Q: The target is a SHOCT domain-containing protein from Actinoplanes.

Target sequence: MGLFSGRAAGTDEGRARAERARGKAAQAGVDVRGALAVGHMLDAGASVYLLIFPDRLELVSTGQIGLRTGAGRSTIPLDQVGGVSARDGLLRGILMIDVGGTTVEFTTHRAAAEHLRALIAERLGKPAPSADLLRNLEELHRAGVLSDEEYRAKRAGLL

Starting nanobody: QVQLQESGGGLVQAGGSLRLSCAASGSISSFDYMGWYRQAPGKEREFVAGILSSGGTGYADSVKGRFTISRDNAKNTVYLQMNSLKPEDTAVYYCAVSNVLYGAGGPIFFSLKRYWGQGTQVTVSS

Here is the predicted structure of the unmutated complex.
């Protein structure tokens, strides 16, 4: 983060808000392991969480929606996502995700919406991580060939 | 472009009934999800009832047993029969339509881009 980057300062607030949303989701019983980021919104009184993974999105409701959808958790592979954008509403940001001609509108704080948009956009430009390479890297770390720092750095490069 | 025409609102005494209608038309070839929402002064919009083109329905706890949602797929029209009305049902009622996203774990009709009607006022006097 540098003094010359206003986007980096806004990204810090968006990142902090996503971390608070991750905590809220975990406290609500949502499995957030492996998620790069989490968003939270209210949709007509029900909590909805957006979980961003390297290769997919998950939408999770913990409210009234369980009465109509059963599991309350739905997976959207990133290869089905046509685009992502964000715009400001009155007091919030609206993250818009195009899935096969249908738009997911995820309304949350403006800084969080932009942070989530940027992360999804970044993932859309990347191939899915190789499961074989990730597994091999984990085996090398367990075997002591890689330090914790080396493991983290090499894993980040694969993502 | 989607157009929604809501009707049936008005003033009614507690214990009375009203029937809301909303006809959808426009560029969407299918209105898979249709729903009713309401917003009382000073409160956030809340879900009331929803219905899928397949006939699946859902209701907010506060209206179960008193309100019935139905639809006519040929007319792309959704209805809300509201019985045993209470003063706390006073609100602007909005019709909403969208497609449905079918993912693993079931249909998603929340957090989708929805098209909204202008709203119709329901006032229940004590």
């Amino acid at each position: 983060m540098g003094l010359f980057s206003g986007r980096a300062a806004g990204t810090d607030e968006g990142r902090a808000r996503a971390e608070r949303a991750r905590g809220k989701a975990a406290q609500a019983g949502v499995d957030v392991r492996g998620a790069l980021a989490v968003g939270h919104m209210l949709d007509a009184g029900a909590s909805v969480y957006l979980l961003i993974f390297p290769d997919r999105l998950e939408l999770v409701s913990t409210g009234q929606i369980g009465l109509r959808t059963g599991a309350g958790r739905s997976t959207i592979p990133l290869d089905q996502v046509g685009g992502v954008s964000a715009r400001d509403g009155l007091l919030r940001g609206i993250l818009m995700i195009d899935v096969g001609g249908t738009t997911v509108e995820f309304t949350t704080h403006r800084a969080a919406a932009e942070h989530l948009r940027a992360l999804i956009a970044e993932r859309l430009g990347k191939p899915a991580p190789s499961a074989d390479l990730l597994r091999n890297l984990e085996e090398l770390h367990r075997a002591g060939v890689l330090s914790d720092e080396e493991y983290r750095a090499k894993r980040a490069g694969l993502l | 472009q989607v157009q929604l025409q809501e009707s049936g609102g008005g003033l009614v005494q507690a214990g009375g009934s009203l029937r809301l209608s909303c006809a959808a038309s426009g560029s969407i070839s299918s209105f898979d999800y249709m729903g009713w929402y309401r917003q009382a002064p000073g409160k956030e919009r809340e879900f009331v009832a929803g219905i899928l083109s397949s006939g699946g329905t859902g209701y907010a706890d506060s209206v179960k047993g008193r309100f019935t949602i139905s639809r006519d797929n040929a007319k792309n029209t959704v209805y809300l029969q509201m019985n045993s009305l209470k003063p706390e049902d006073t609100a602007v009622y909005y019709c909403a339509v969208s497609n449905v996203l079918y993912g693993a774990g079931g249909p998603i009709f929340f957090s989708l881009k929805r098209y909204w009607g202008q709203g119709t006022q329901v006032t229940v006097s004590s």

A: All the structures and binding outcomes discussed here are computational estimates, and none has been measured.

Q: With residues numbered sequentially along each chain, what happens on changing the binder's phenylalanine 109 to glutamine?

A: Phe109 sits in the CDR3 loop and rests against the target's Thr69. The change is predicted to destabilize the complex greatly, so the starting design stays. No reliable pose emerges with glutamine, but a flexible, polar side chain is probably a poor substitute for the ring's broad nonpolar surface.

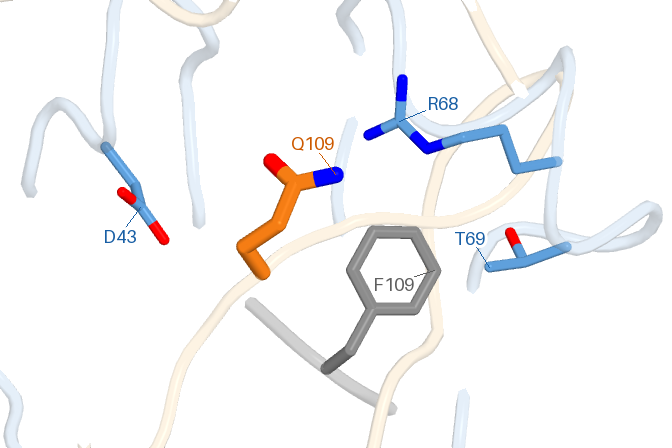
Phenylalanine 109 to glutamine, with the old side chain in gray, the new one in orange and the target's Asp43, Arg68 and Thr69 in blue. These views use one predicted model apiece and draw its polar contacts as dashes; only those that persist from model to model count as bonds in the text.

Q: What about glycine 103 to asparagine, also in CDR3?

A: Gly103 only grazes the target's Thr75. This design is predicted to bind far worse and is set aside. Its placement is uncertain, and so slight a contact does not explain the loss. The loop may need a backbone shape that glycine adopts more easily.

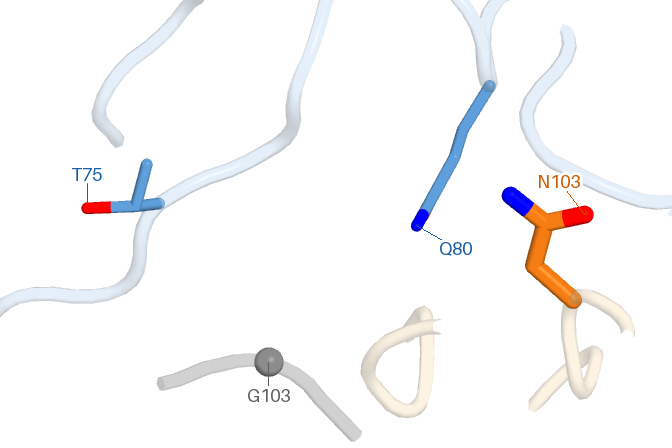
Glycine 103 to asparagine, shown with the target's Thr75 and Gln80.

Q: And the binder's isoleucine 108 to phenylalanine?

A: Ile108, in CDR3, lies against the target's strand residues Leu59 and Ser74. Predicted affinity is much higher, making this the best design so far. Phe108 keeps both contacts and adds the target's Val60, Ser61, Gly72 and Arg73. Nearby, the binder's Phe110 now meets the target's Ala46, and its Ser111 meets the target's Met41. The larger, flat ring probably covers the strands more fully and helps seat the neighboring residues.

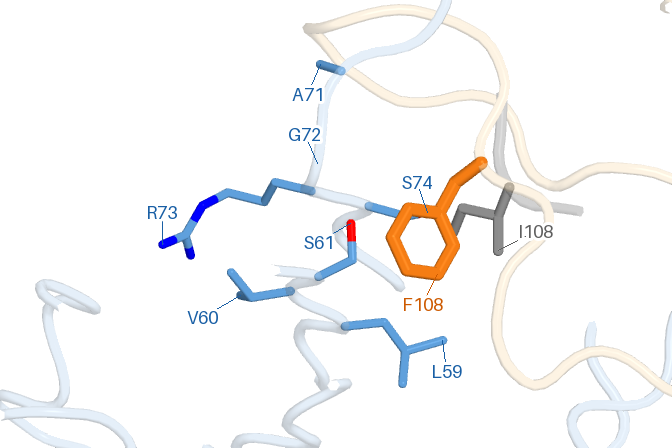
Isoleucine 108 to phenylalanine, among the target's Leu59, Val60, Ser61, Gly72, Arg73 and Ser74.

Q: With Phe108 carried forward, what does serine 54 to aspartate do?

A: Ser54, in CDR2, has no consistent contact with the target. The change is predicted to destabilize the complex markedly and is dropped. Asp54 does form a salt bridge with the target's Arg68, so the contacts do not explain the result. One possibility is that the pairing fails to repay the cost of drawing charged groups out of water.

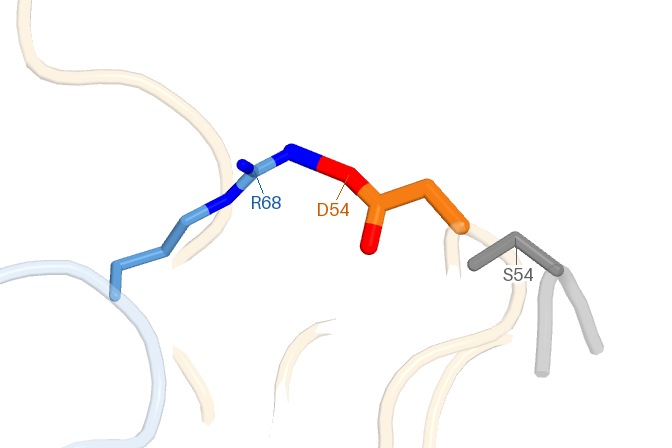
Serine 54 to aspartate, shown with the target's Arg68.

Q: Staying in CDR2, how does leucine 52 to threonine fare?

A: Leu52 brushes the target's Thr69. Predicted affinity is far lower than for the best design so far, so leucine stays. There is no dependable pose to inspect, though the shorter, more polar threonine may offer too little nonpolar surface to that target loop.

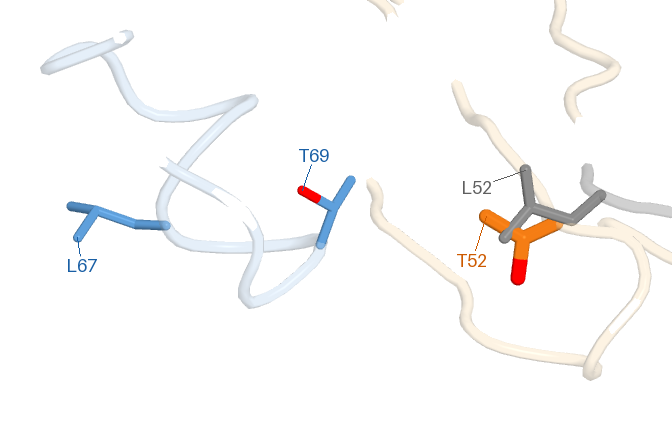
Leucine 52 to threonine, beside the target's Leu67 and Thr69.

Q: What if the binder's phenylalanine 108 goes to leucine?

A: Phe108 spans the target's Leu59 to Ser61 and Gly72 to Ser74. With leucine the design is predicted to bind much worse, and phenylalanine is kept. The new contacts cannot be assigned with confidence. Leucine, like the original isoleucine, is hydrophobic but smaller and branched, which suggests that size and shape matter here.

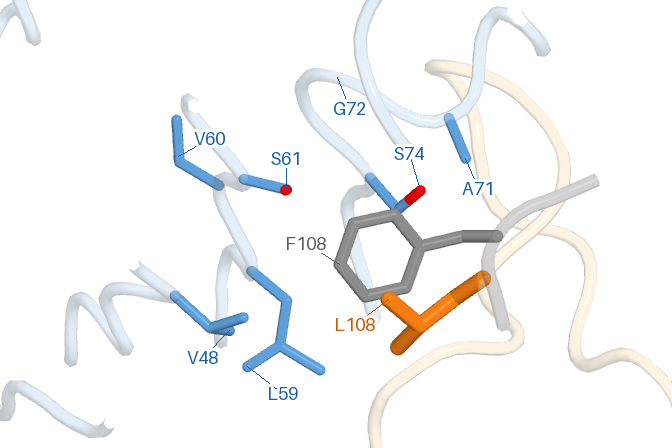
Phenylalanine 108 to leucine, with target residues including Leu59, Ser61, Gly72 and Ser74.

Q: What comes of threonine 57 to glutamate in CDR2?

A: Thr57 lightly touches the target's Leu67 and Arg68. Predicted affinity is essentially unchanged, and the best design so far keeps threonine. Glu57 skims the same target residues and Gly66, with no salt bridge to Arg68. The position seems too peripheral for this change to matter.

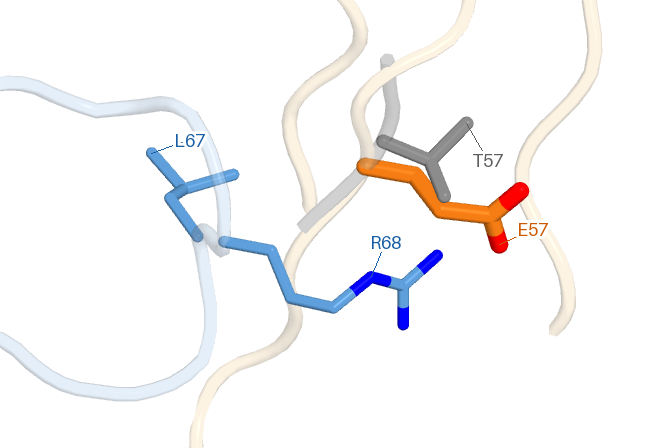
Threonine 57 to glutamate, near the target's Leu67 and Arg68.

Q: How about proline 107 to isoleucine in CDR3?

A: Pro107 makes glancing contact with the target's loop at Thr69, Gly70 and Ala71. The change is predicted to destabilize the complex strongly, so proline remains. Ile107 grazes the target's Arg68 and Thr69, and the binder's Lys113 gains a salt bridge to the target's Glu105. Those contacts do not account for the loss. Proline's rigid backbone may help position the neighboring Phe108.

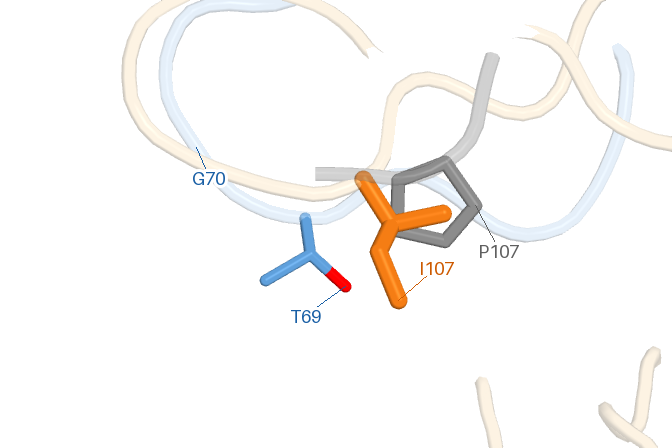
Proline 107 to isoleucine, alongside the target's Thr69 and Gly70.

Q: And the binder's phenylalanine 110 to methionine?

A: Phe110, in CDR3, sits against the target's Asp43, Ala46, Val48 and Ser61. This design is predicted to bind far worse and is not carried forward. Its pose is unresolved, but a narrow, flexible methionine plausibly covers this patch less well than a rigid ring.

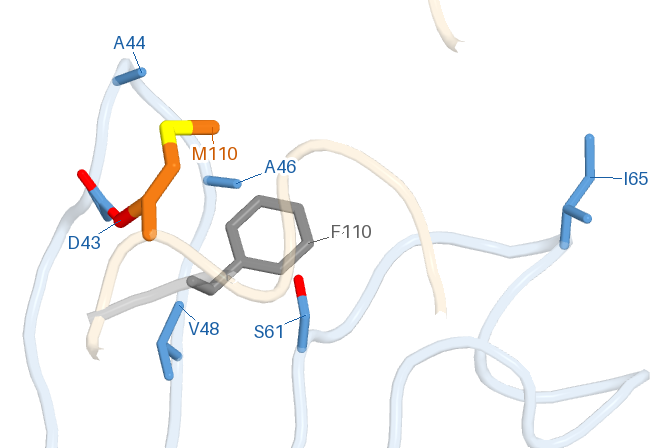
Phenylalanine 110 to methionine, with target residues including Asp43, Ala46, Val48 and Ser61.

Q: Next door in CDR3, what does serine 111 to arginine do?

A: Ser111 contacts the target's Met41, hydrogen-bonds through its backbone to the target's Asp43, and pairs backbone to backbone with the target's Glu105. Predicted affinity is much lower, so serine stays. No trustworthy arrangement is found for arginine. Where the chains approach so closely, its long, charged side chain may simply lack room.

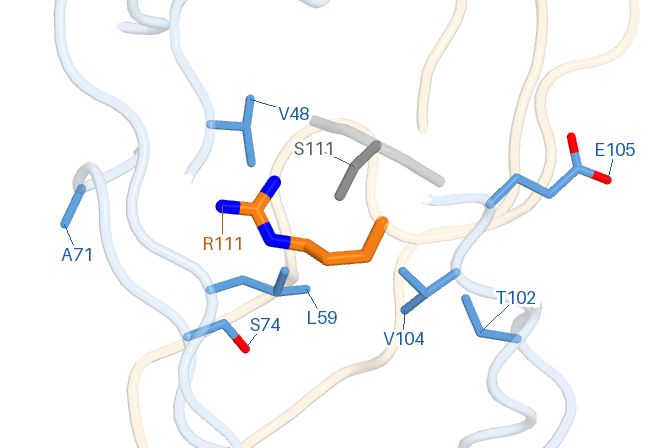
Serine 111 to arginine, with target residues including Val48, Leu59, Val104 and Glu105.

Q: What about the binder's phenylalanine 110 to leucine?

A: The ring again starts on the target's Asp43, Ala46, Val48 and Ser61. Leucine is predicted to destabilize the complex severely and is not kept. Of those contacts, Leu110 retains only Val48, and the binder shifts. Its Phe47 takes over from its Tyr37 against the target's Ala44, while its Leu101 loses the target's Val99 and Thr102. Taken with the methionine result, this suggests that the aromatic ring helps set the binder's whole orientation.

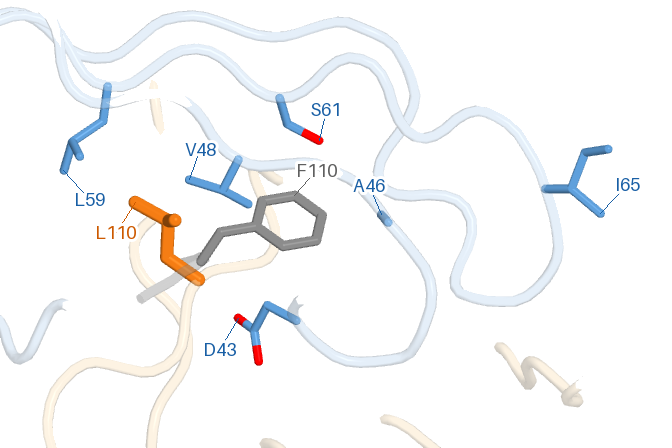
Phenylalanine 110 to leucine, among the target's Asp43, Ala46, Val48, Leu59, Ser61 and Ile65.

Q: How does glycine 105 to isoleucine in CDR3 turn out?

A: Gly105 shares a backbone hydrogen bond with the target's Ala71. The design is predicted to bind much worse, so glycine is retained. With no reliable pose the cause is uncertain, but a bulky, branched residue could disfavor the backbone shape that this bond requires.

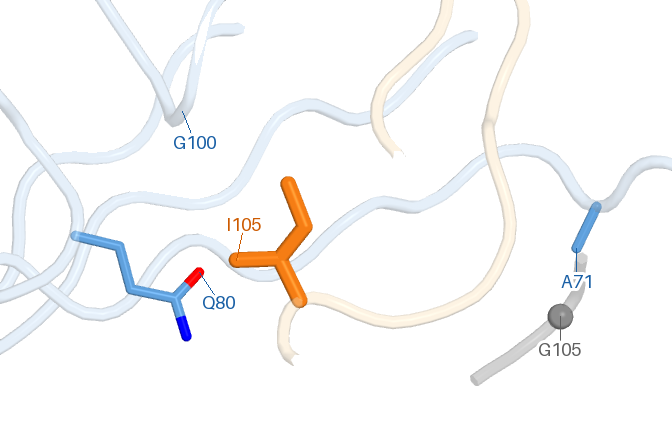
Glycine 105 to isoleucine, shown with the target's Ala71, Gln80 and Gly100.

Q: And the binder's arginine 114 to asparagine?

A: Arg114, in CDR3, forms a salt bridge with the target's Asp43. Predicted affinity is far lower, and arginine stays. The new design cannot be placed with confidence, but asparagine is short and neutral, so loss of the charge pairing is a likely cause.

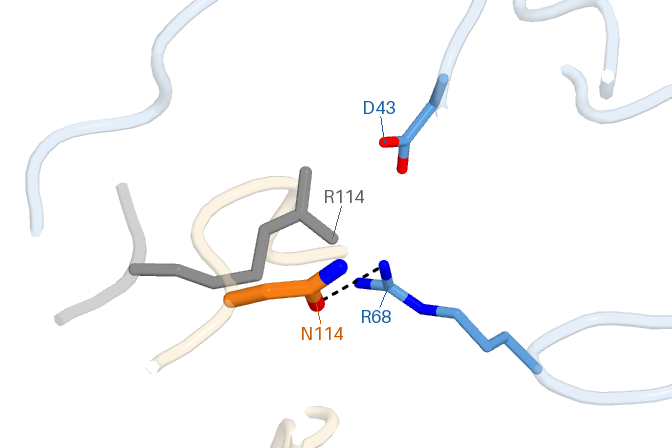
Arginine 114 to asparagine, shown with the target's Asp43 and Arg68.

Q: What happens with the binder's phenylalanine 108 to methionine?

A: Phe108 covers the target's Leu59, Val60, Ser61, Gly72, Arg73 and Ser74. The change is predicted to destabilize the complex greatly and is dropped. Methionine yields no dependable pose. Since isoleucine and leucine also trail phenylalanine, this surface appears to prefer a flat aromatic face over other hydrophobic shapes.

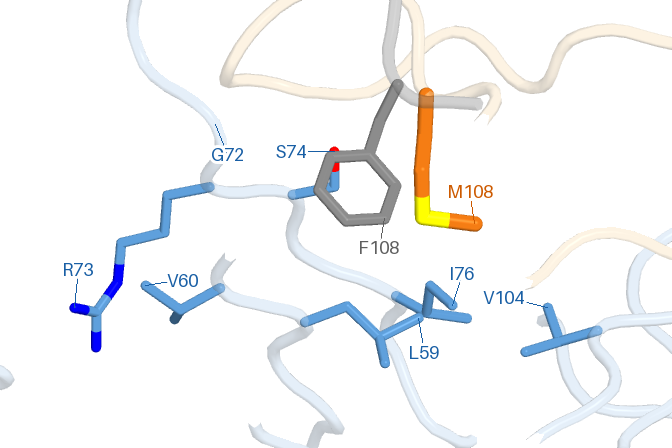
Phenylalanine 108 to methionine, with target residues including Leu59, Val60, Gly72, Arg73 and Ser74.

Q: What does asparagine 99 to phenylalanine do in CDR3?

A: Asn99 just reaches the target's Gly101 and Thr102. This design is predicted to bind far worse, leaving the best design so far as it is. Its pose is unclear, and the faint original contacts offer no explanation. A large ring here might crowd the target or reshape CDR3.

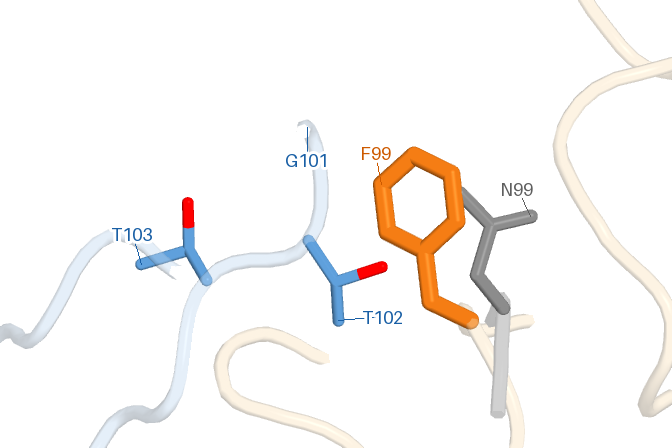
Asparagine 99 to phenylalanine, near the target's Gly101, Thr102 and Thr103.

Q: How about the binder's lysine 113 to tyrosine?

A: Lys113, in CDR3, lies along the target's Thr103 and Glu105, with a backbone-to-backbone hydrogen bond to that threonine. Predicted affinity is much lower with tyrosine, so lysine remains. The new contacts are uncertain. A slender, positive side chain may suit the space beside the target's negative Glu105 better than a bulky, neutral ring.

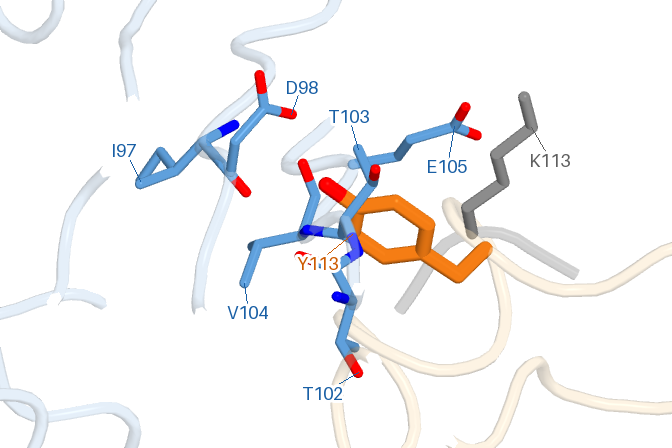
Lysine 113 to tyrosine, with target residues including Thr102, Thr103, Val104 and Glu105.

Q: And the binder's leucine 112 to valine?

A: Leu112, in CDR3, presses against the target's Thr102 and Val104. This design is predicted to bind better and becomes the best design so far. Val112 only brushes the target's Thr102, Thr103 and Val104, so tighter packing here does not explain the gain. Valine favors an extended backbone, which may help the flanking Ser111 and Lys113 pair with the target's strand.

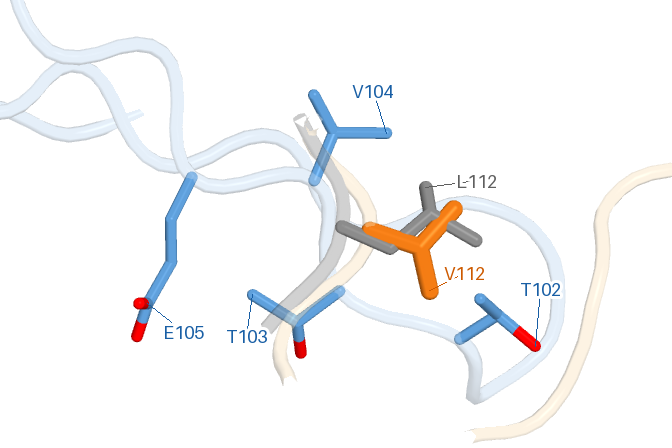
Leucine 112 to valine, beside the target's Thr102, Thr103, Val104 and Glu105.

Q: Which design is best overall?

A: It combines isoleucine 108 to phenylalanine with leucine 112 to valine. It is predicted to bind far better than the starting nanobody, and its interface is modelled with confidence.

Final sequence: QVQLQESGGGLVQAGGSLRLSCAASGSISSFDYMGWYRQAPGKEREFVAGILSSGGTGYADSVKGRFTISRDNAKNTVYLQMNSLKPEDTAVYYCAVSNVLYGAGGPFFFSVKRYWGQGTQVTVSS

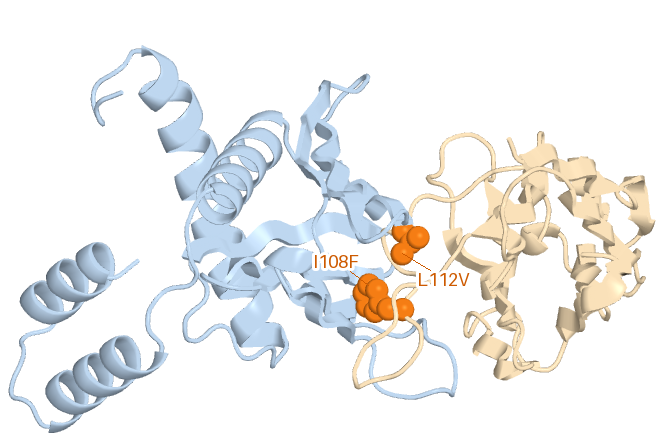
The whole final complex, with the target in pale blue, the binder in pale orange and the side chains that differ from the start as orange spheres.

Q: What does this target want from a binder?

A: The predictions favor a CDR3 that combines aromatic packing with backbone pairing. The binder's Phe108 covers the target's Leu59 to Ser61 and Gly72 to Ser74, while its Phe110 sits on the target's Ala46, Val48, Ser61 and Ile65. Between them, Phe109 meets the target's Leu67. The binder's Ser111 and Lys113 bond to the backbone of the target's Glu105 and Thr103, respectively. That stretch of the binder does best with a small residue at 111, valine at 112, lysine at 113 and a positive Arg114 facing the target's Asp43.

Hydrophobic contacts surround this core in the model. The binder's framework residues Tyr37 and Phe47 meet the target's Ala44 and Ile65, its Leu52 rests on the target's Leu67 and Thr69, and its Leu101 lies on the target's Ser74, Val99 and Thr102.

On the binder, the predictions argue against trading the rings at 108 and 110 for aliphatic side chains, putting polar residues at 52 or 109, or adding bulk at 99 or 111. They also favor leaving Gly103, Gly105 and Pro107 alone, probably to preserve the loop's shape. A new salt bridge is not enough reason to accept a change, since the binder's Asp54 gains one and predicted affinity is still far lower.